# A nanobody against the DUF6978 family protein of Weissella confusa

The nanobody covers a patch of this target where a helix, bearing both hydrophobic and acidic side chains, lies beside loops rich in proline, methionine and serine. All structures and changes in binding described here come from computation, not from laboratory measurement.

Target sequence: MDLGNLTPSEVDSLIKSAKTMQEKYPADMPMGKINDQFTLADNSYGVDYKFRRYRHPIDESRFSISIRIRENNNFLVRLDIQNGTHKNPDGQIIPQNHIHIYDNGGGEIKDAIARPMPNVFNGRISSIFEAIETFFVEYRVQVL

Starting nanobody: EVQLVESGGGLVQAGGSLRLSCVASGIDISNHYLAWYRQPPGNERDWVATIGLILTGYADSVKGRFTVSRDNAKNTLYLQMNSLEPEDTATYYCWDFGSKIWGQGTLVTVSS

The predicted pose of the binder on its target:
């Protein structure tokens, strides 16, 4: 598996594979700014990731949740909430609240293509913490 | 009007139990991330417990004695407090991360 040039089938396999957090996930949830990172390990494929939580210090409805491949920093998946629209390389404008999935269609930039937010997140983006729970289920993140 | 209303506080002897309730109105909290905080007299608000759909967490000082739960049919968050200690004396607040709303609080006094 070439992590710098994943096929769509390989991307789907990595998304559906269990990823275990290597640190204890925090039990208390802060107010205000969040900008932290955790290590994920997928023992089935031998791939390590960085899981990041970002929430704007003033506007707590504005946040981003992502998984990057540790080896090359390419995004596997990134959910962006309340951070504006996205223009894809083909010129299509994707509405606010969207997701990026590893895609070679943007050339060397793997997160250049956004899609509308998946329906499983409907009603689950009132805070970053609700979105994280849905994100953990959808992208198979297991916490200790 | 969106409100969180705590109840169930009172005076209890050390070793006793209380169950706090937080009823939400004007908003459906069944899919929300919720928390209990407490404010001891003259001190800051401290985190007590958190409950989401999947994740649950407790402060070390209450772990094993307190249990957070929810009843989505009643739009209500609960805190079961067992083996109460005088150090648990505080005003207890519920918090909804989704709506960023505090309740008004309910006073718990634990006497020795």
């Amino acid at each position: 598996m070439d992590l710098g040039n994943l096929t769509p089938s390989e991307v789907d396999s990595l998304i559906k594979s269990a990823k275990t957090m290597q640190e204890k996930y925090p039990a208390d949830m802060p107010m205000g700014k969040i900008n932290d990172q955790f290590t994920l390990a997928d023992n089935s494929y031998g791939v390590d990731y960085k899981f990041r939580r970002y929430r704007h210090p003033i506007d707590e409805s504005r946040f981003s949740i992502s998984i990057r491949i540790r080896e090359n920093n390419n995004f596997l998946v990134r959910l962006d909430i309340q951070n504006g629209t996205h223009k894809n390389p083909d010129g299509q404008i994707i509405p606010q609240n969207h997701i990026h999935i590893y895609d070679n269609g943007g050339g060397e930039i793997k997160d250049a293509i956004a899609r509308p937010m998946p329906n499983v997140f409907n009603g689950r983006i009132s805070s970053i913490f609700e979105a994280i729970e849905t994100f953990f289920v959808e992208y198979r993140v297991q916490v200790l | 009007e969106v409100q969180l209303v705590e109840s169930g506080g009172g005076l209890v002897q050390a070793g006793g139990s209380l169950r706090l309730s937080c009823v939400a109105s004007g908003i459906d909290i069944s899919n929300h991330y919720l928390a209990w905080y407490r404010q001891p007299p003259g001190n800051e608000r401290d985190w007590v417990a958190t409950i989401g759909l999947i994740l649950t967490g407790y402060a070390d000082s209450v772990k094993g004695r307190f249990t957070v739960s929810r009843d989505n049919a009643k739009n209500t968050l609960y805190l079961q407090m067992n083996s109460l200690e005088p150090e648990d004396t505080a005003t207890y607040y519920c918090w909804d991360f989704g709506s960023k709303i505090w309740g008004q609080g309910t006073l718990v006094t634990v006497s020795s």

Residues are numbered sequentially along each chain, not by an antibody scheme. Every edit is to the nanobody, and each trial builds on and is compared with the best design so far.

## Trial 1: glycine 52 to phenylalanine

Gly52 in CDR2 only grazes target Glu133. With phenylalanine here, the nanobody is expected to be a much weaker binder. No reliable pose emerges, perhaps because the loop needs glycine's small size or flexibility.

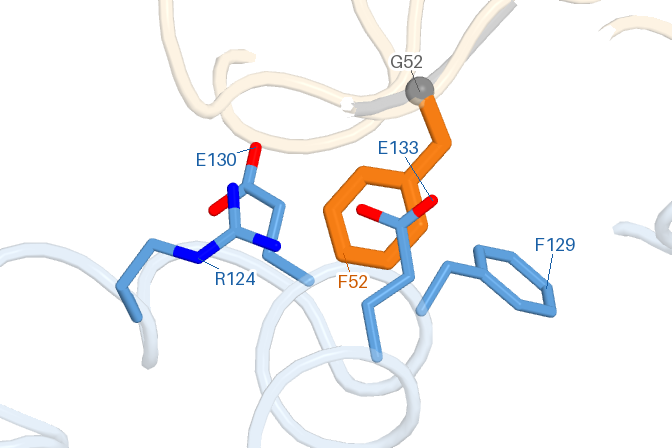
Glycine 52 to phenylalanine, laid onto the earlier pose near target Arg124, Phe129, Glu130 and Glu133, with the old side chain gray, the new orange and target residues blue. Dashes in these pictures mark polar contacts in a single prediction; the discussion ignores those that don't recur across predictions.

## Trial 2: glycine 52 to alanine

Alanine adds just a methyl group at the same spot beside target Glu133. The modelled interface deteriorates sharply, and the pose is uncertain. Even minimal bulk, or the backbone restriction it brings, seems too much.

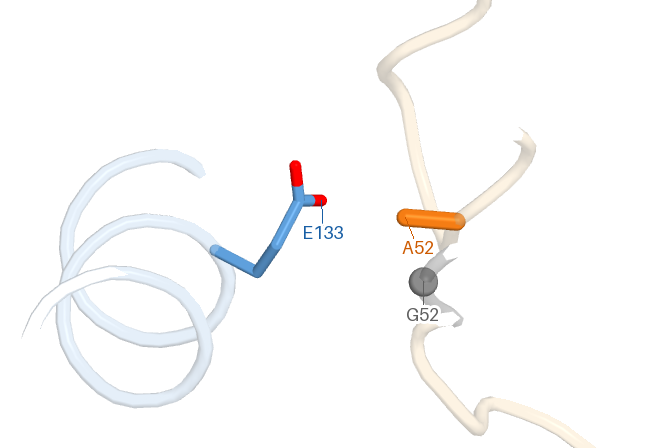
Glycine 52 to alanine, with target Glu133.

## Trial 3: threonine 50 to phenylalanine, phenylalanine 97 to serine

Thr50 in CDR2 brushes target Ala27, while Phe97 in CDR3 packs against target Met29 and Phe129. The modelled interaction gets weaker. Phe50 rests on target Ala27 and Met29, but Ser97 makes only glancing contacts. Losing the ring at 97 may outweigh gaining one at 50, though the edits are not tested separately.

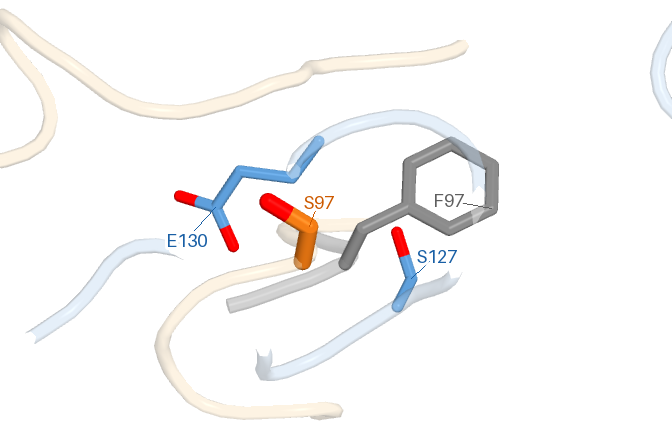
Phenylalanine 97 to serine, with the old binder laid onto the new pose near target Ser127 and Glu130.

## Trial 4: threonine 50 to valine, lysine 100 to valine

Thr50 lies lightly against target Ala27, and Lys100 in CDR3 skims target Glu60 and Ser61. The modelled interface improves, and both edits are kept. Val50 and framework residues Tyr37 and Trp47 now pack against target Met29, while Val100 just reaches target Ser126. Swapping a hydroxyl for a methyl plausibly suits the nonpolar methionine, but either edit could be responsible.

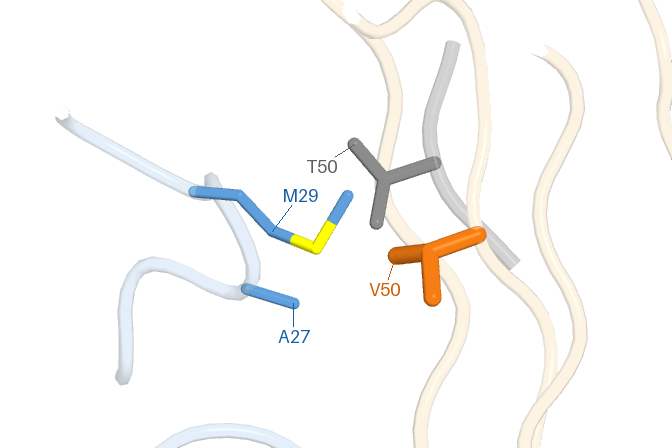
Threonine 50 to valine, with target Ala27 and Met29.

## Trial 5: alanine 35 to leucine, glycine 57 to tryptophan

Ala35 in CDR1 has slight contact with target Met29, as does Gly57 in CDR2 with target Ala27. The modelled interaction gets far weaker, leaving no dependable pose. Either larger side chain could crowd this target loop.

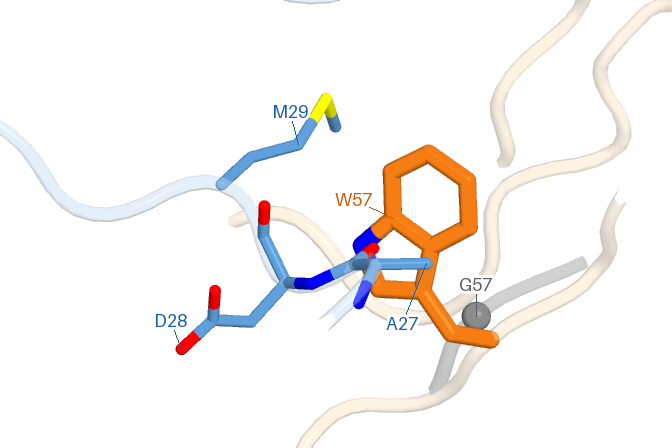
Glycine 57 to tryptophan, laid onto the earlier pose near target Ala27, Asp28 and Met29.

## Trial 6: asparagine 31 to isoleucine

Asn31 in CDR1 hydrogen-bonds through its backbone to target Arg124. The isoleucine variant is expected to be a much weaker binder. That bond survives, although Tyr37 leaves target Met29 and the nanobody's Lys63 nears the like-charged target Lys24. These shifts do not clearly explain so large a drop.

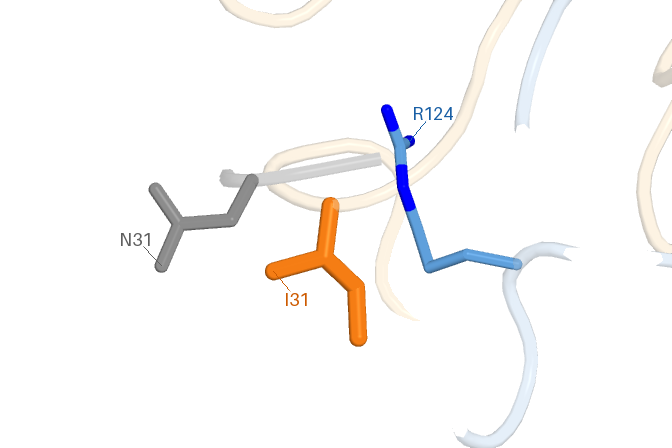
Asparagine 31 to isoleucine, with target Arg124.

## Trial 7: tyrosine 33 to histidine, valine 50 to threonine

Tyr33 in CDR1 lies against target Phe129, Glu130 and Glu133, and Val50 against target Met29. The modelled interface deteriorates badly, with no trustworthy pose. Threonine was tolerated in the starting design, which casts suspicion on histidine without isolating it.

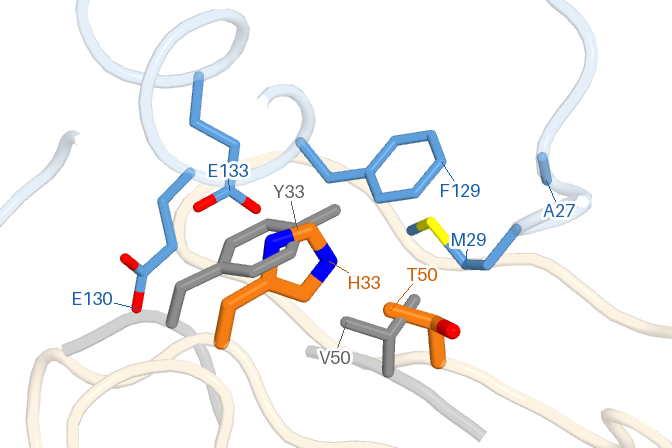
Tyrosine 33 to histidine and valine 50 to threonine, with target Ala27, Met29, Phe129, Glu130 and Glu133.

## Trial 8: phenylalanine 97 to tyrosine

Phe97 now packs against target Met29 and Ser127, and its backbone hydrogen-bonds to target Ser126. With a hydroxyl added, the modelled interaction gets much weaker. Tyr97 contacts target Met29 and Phe129 but lacks the backbone bond, and Tyr37 loses target Met29. The longer, more polar side chain probably fits this hydrophobic spot poorly.

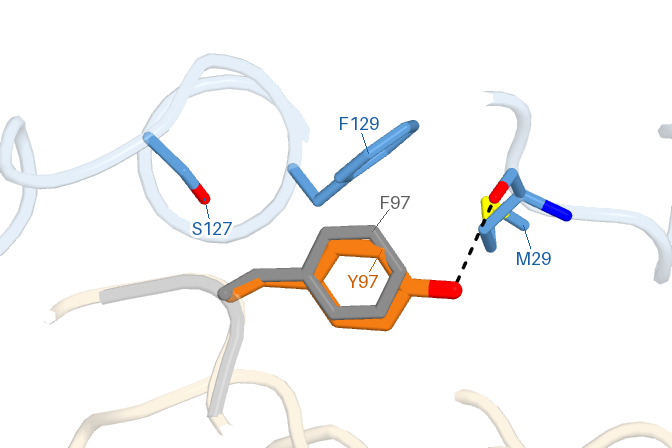
Phenylalanine 97 to tyrosine, with the old binder laid onto the new pose near target Met29, Ser127 and Phe129.

## Trial 9: asparagine 31 to tryptophan, isoleucine 54 to tryptophan

Asn31 has its backbone bond to target Arg124. Ile54 in CDR2 has one to target Glu133, and packs against that residue, Phe136 and Val137 on the helix. A far weaker binder is expected, and its placement is unresolved. Either tryptophan may be too bulky.

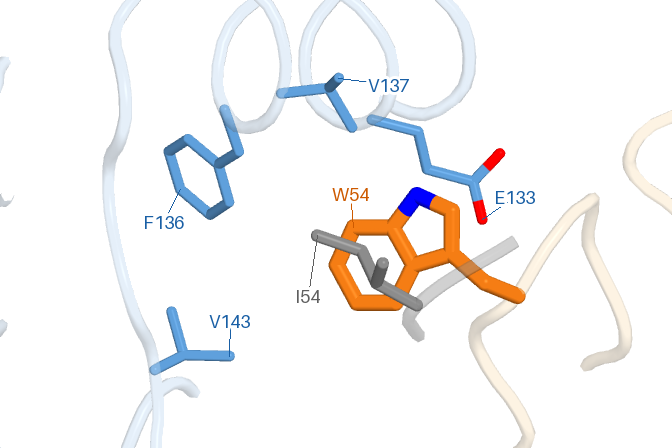
Isoleucine 54 to tryptophan, with target Glu133, Phe136, Val137 and Val143.

## Trial 10: phenylalanine 97 to leucine

Leucine replaces the ring that sits against target Met29 and Ser127. The modelled interface deteriorates severely, and no convincing pose remains. Taken with the serine and tyrosine variants, this suggests a need for phenylalanine's flat, nonpolar shape.

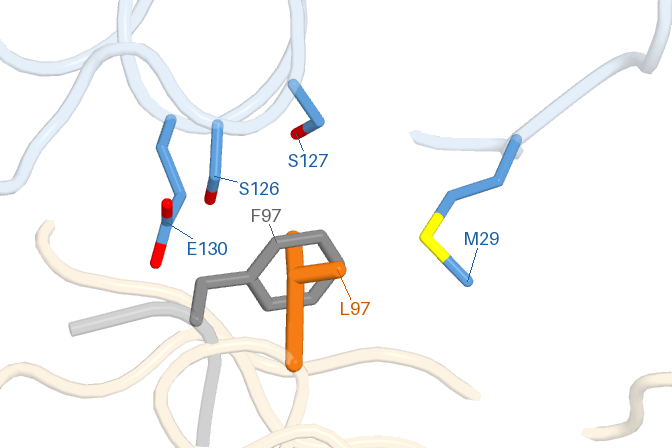
Phenylalanine 97 to leucine, with target Met29, Ser126, Ser127 and Glu130.

## Trial 11: tyrosine 33 to serine

Tyr33 spans target Phe129, Glu130 and Glu133. The modelled interaction gets stronger, and the edit is carried forward. Ser33 still packs against target Phe129 and Glu130, and hydrogen-bonds to Glu133 and, through its backbone, to Glu130. Tyr37 now bonds to the backbone of target Met29 and rests on target Met31, though Val50 loses target Met29. A small hydroxyl side chain probably reaches the glutamate while letting the surfaces settle together.

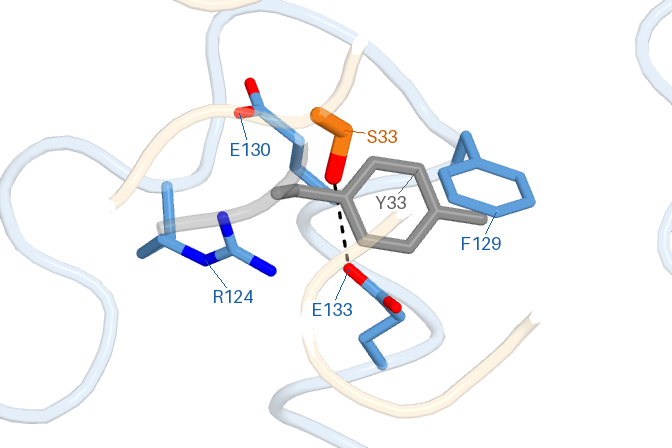
Tyrosine 33 to serine, with target Arg124, Phe129, Glu130 and Glu133.

## Trial 12: glycine 52 to arginine, isoleucine 54 to methionine

Gly52 grazes target Phe129 and Glu133, while Ile54 packs against and backbone-bonds to that glutamate. The modelled interaction gets far weaker, without a credible pose. Arginine's charge would complement the glutamate, but the earlier edits at 52 suggest that losing glycine is enough to explain this. Methionine's share is unknown.

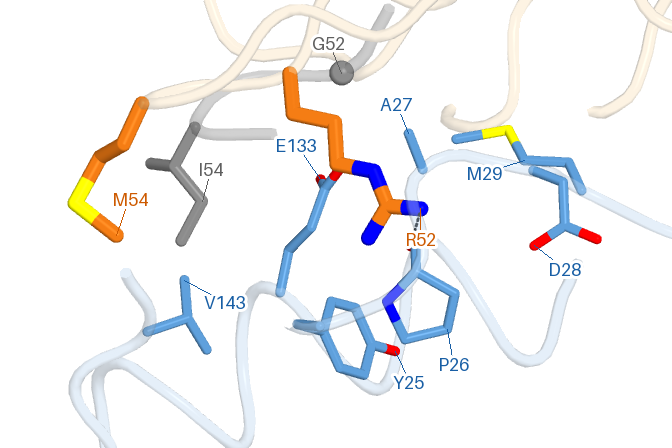
Glycine 52 to arginine and isoleucine 54 to methionine, with target Tyr25 through Met29, Glu133 and Val143.

## Trial 13: glycine 98 to threonine

Gly98 in CDR3 makes faint contact with target Ser126 and Glu130. The modelled interface is essentially unchanged, and the edit is not kept. Thr98 hydrogen-bonds to target Glu130 through backbone and side chain, but Ser33 loses its backbone bond there, so the changes may cancel.

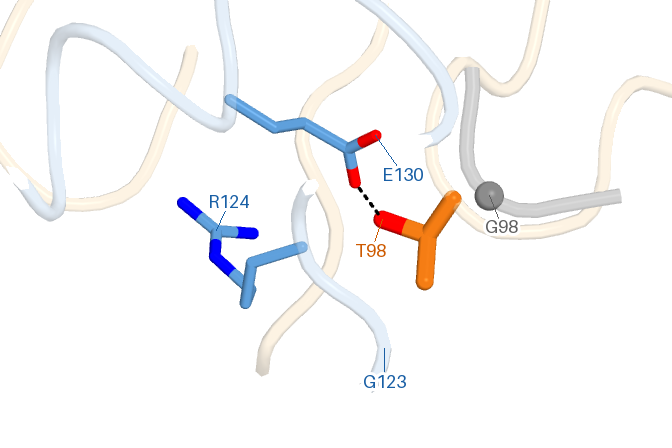
Glycine 98 to threonine, with target Gly123, Arg124 and Glu130.

## Trial 14: asparagine 31 to tyrosine, isoleucine 51 to leucine, glycine 98 to threonine

Asn31 backbone-bonds to target Arg124, Ile51 in CDR2 brushes target Phe129, and Gly98 skims target Ser126 and Glu130. This variant is expected to be a stronger binder, and all three edits stay. Thr98 again bonds to target Glu130 as Ser33's backbone lets go. Tyr31 hardly meets target Arg124, and Leu51 has no lasting contact. Framework residues Trp47 and Trp102 gain packing on target Ala27 and Met31, respectively. Since Thr98 alone was neutral, the gain presumably involves the other edits, perhaps through a shift in seating.

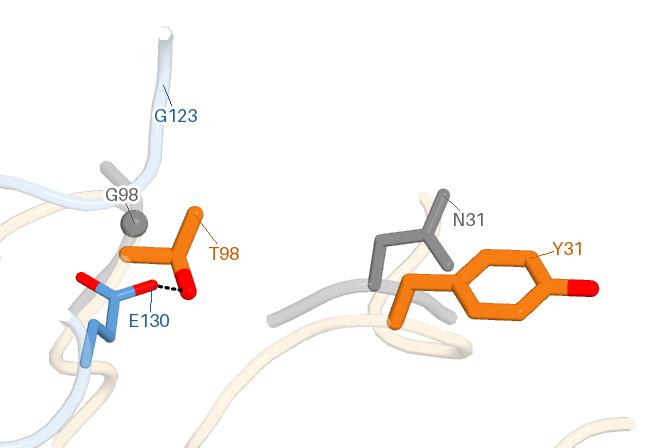
Glycine 98 to threonine and asparagine 31 to tyrosine, with target Gly123 and Glu130.

## Trial 15: tyrosine 58 to serine

Tyr58 in CDR2 lightly touches target Pro26. The modelled interaction stays about as strong, and tyrosine is retained. Ser58 has no steady contact, so the ring apparently contributes little.

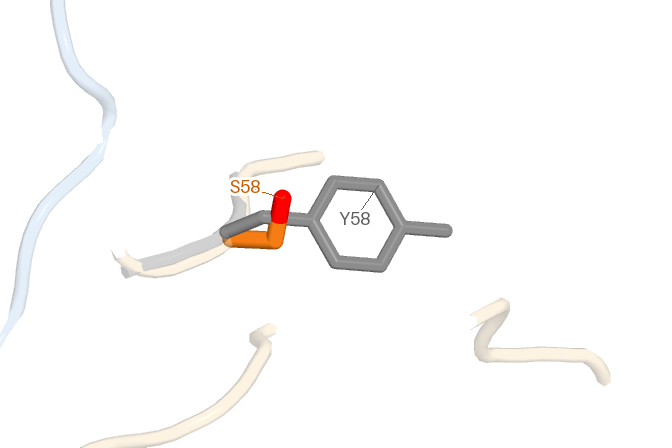
Tyrosine 58 to serine, with no target residue close enough to draw.

## Trial 16: isoleucine 54 to leucine, leucine 55 to phenylalanine

In CDR2, both residues backbone-bond to target Glu133 and pack against it, and Leu55 also nestles among target Tyr25, Phe129 and Phe136. The modelled interface deteriorates greatly, and the pose becomes unreliable. Both replacements are hydrophobic, so altered shape is the likely problem, at either position or both.

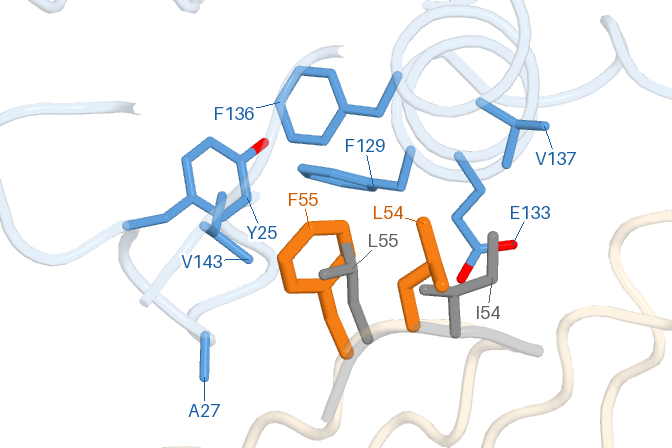
Isoleucine 54 to leucine and leucine 55 to phenylalanine, with target Tyr25, Ala27, Phe129, Glu133, Phe136, Val137 and Val143.

## The best design

The design from trial 14 is the best overall, carrying Tyr31, Ser33, Val50, Leu51, Thr98 and Val100. It has a confidently modelled interface and is expected to be a much stronger binder than the starting nanobody.

Final sequence: EVQLVESGGGLVQAGGSLRLSCVASGIDISYHSLAWYRQPPGNERDWVAVLGLILTGYADSVKGRFTVSRDNAKNTLYLQMNSLEPEDTATYYCWDFTSVIWGQGTLVTVSS

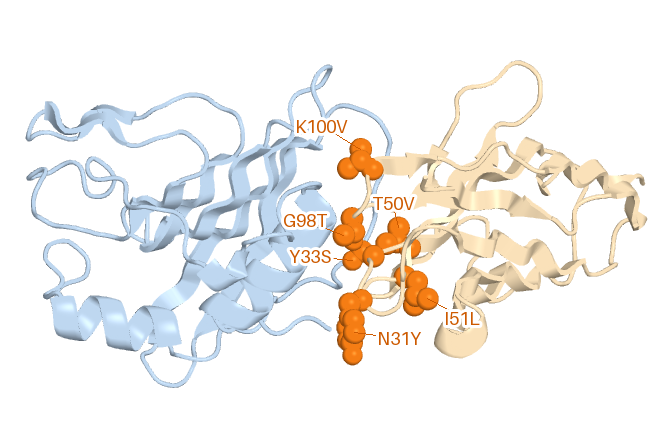
The final complex, with the target pale blue, the nanobody pale orange and side chains that differ from the start as orange spheres.

## What this target wants from a binder

At the helix, the predictions favor hydrogen-bond donors for the glutamates. Target Glu133 accepts bonds from Ser33 and the backbone of nanobody residues 53 to 55, and target Glu130 from Thr98, although that edit is neutral alone.

Around target Met29 and Phe129, they favor closely fitted nonpolar side chains: Phe97 against both, with Val50 and Leu55 against the phenylalanine. The framework's Tyr37, Trp47 and Trp102 cover the target loop from Ala27 to Met31.

The predictions argue against replacing Gly52 or Phe97, even conservatively. Changes to Ile54 and Leu55, and added bulk at 35 and 57, also fare badly, though only tested in pairs. Position 31 follows no simple rule, since isoleucine is unfavorable while tyrosine belongs to an improved combination.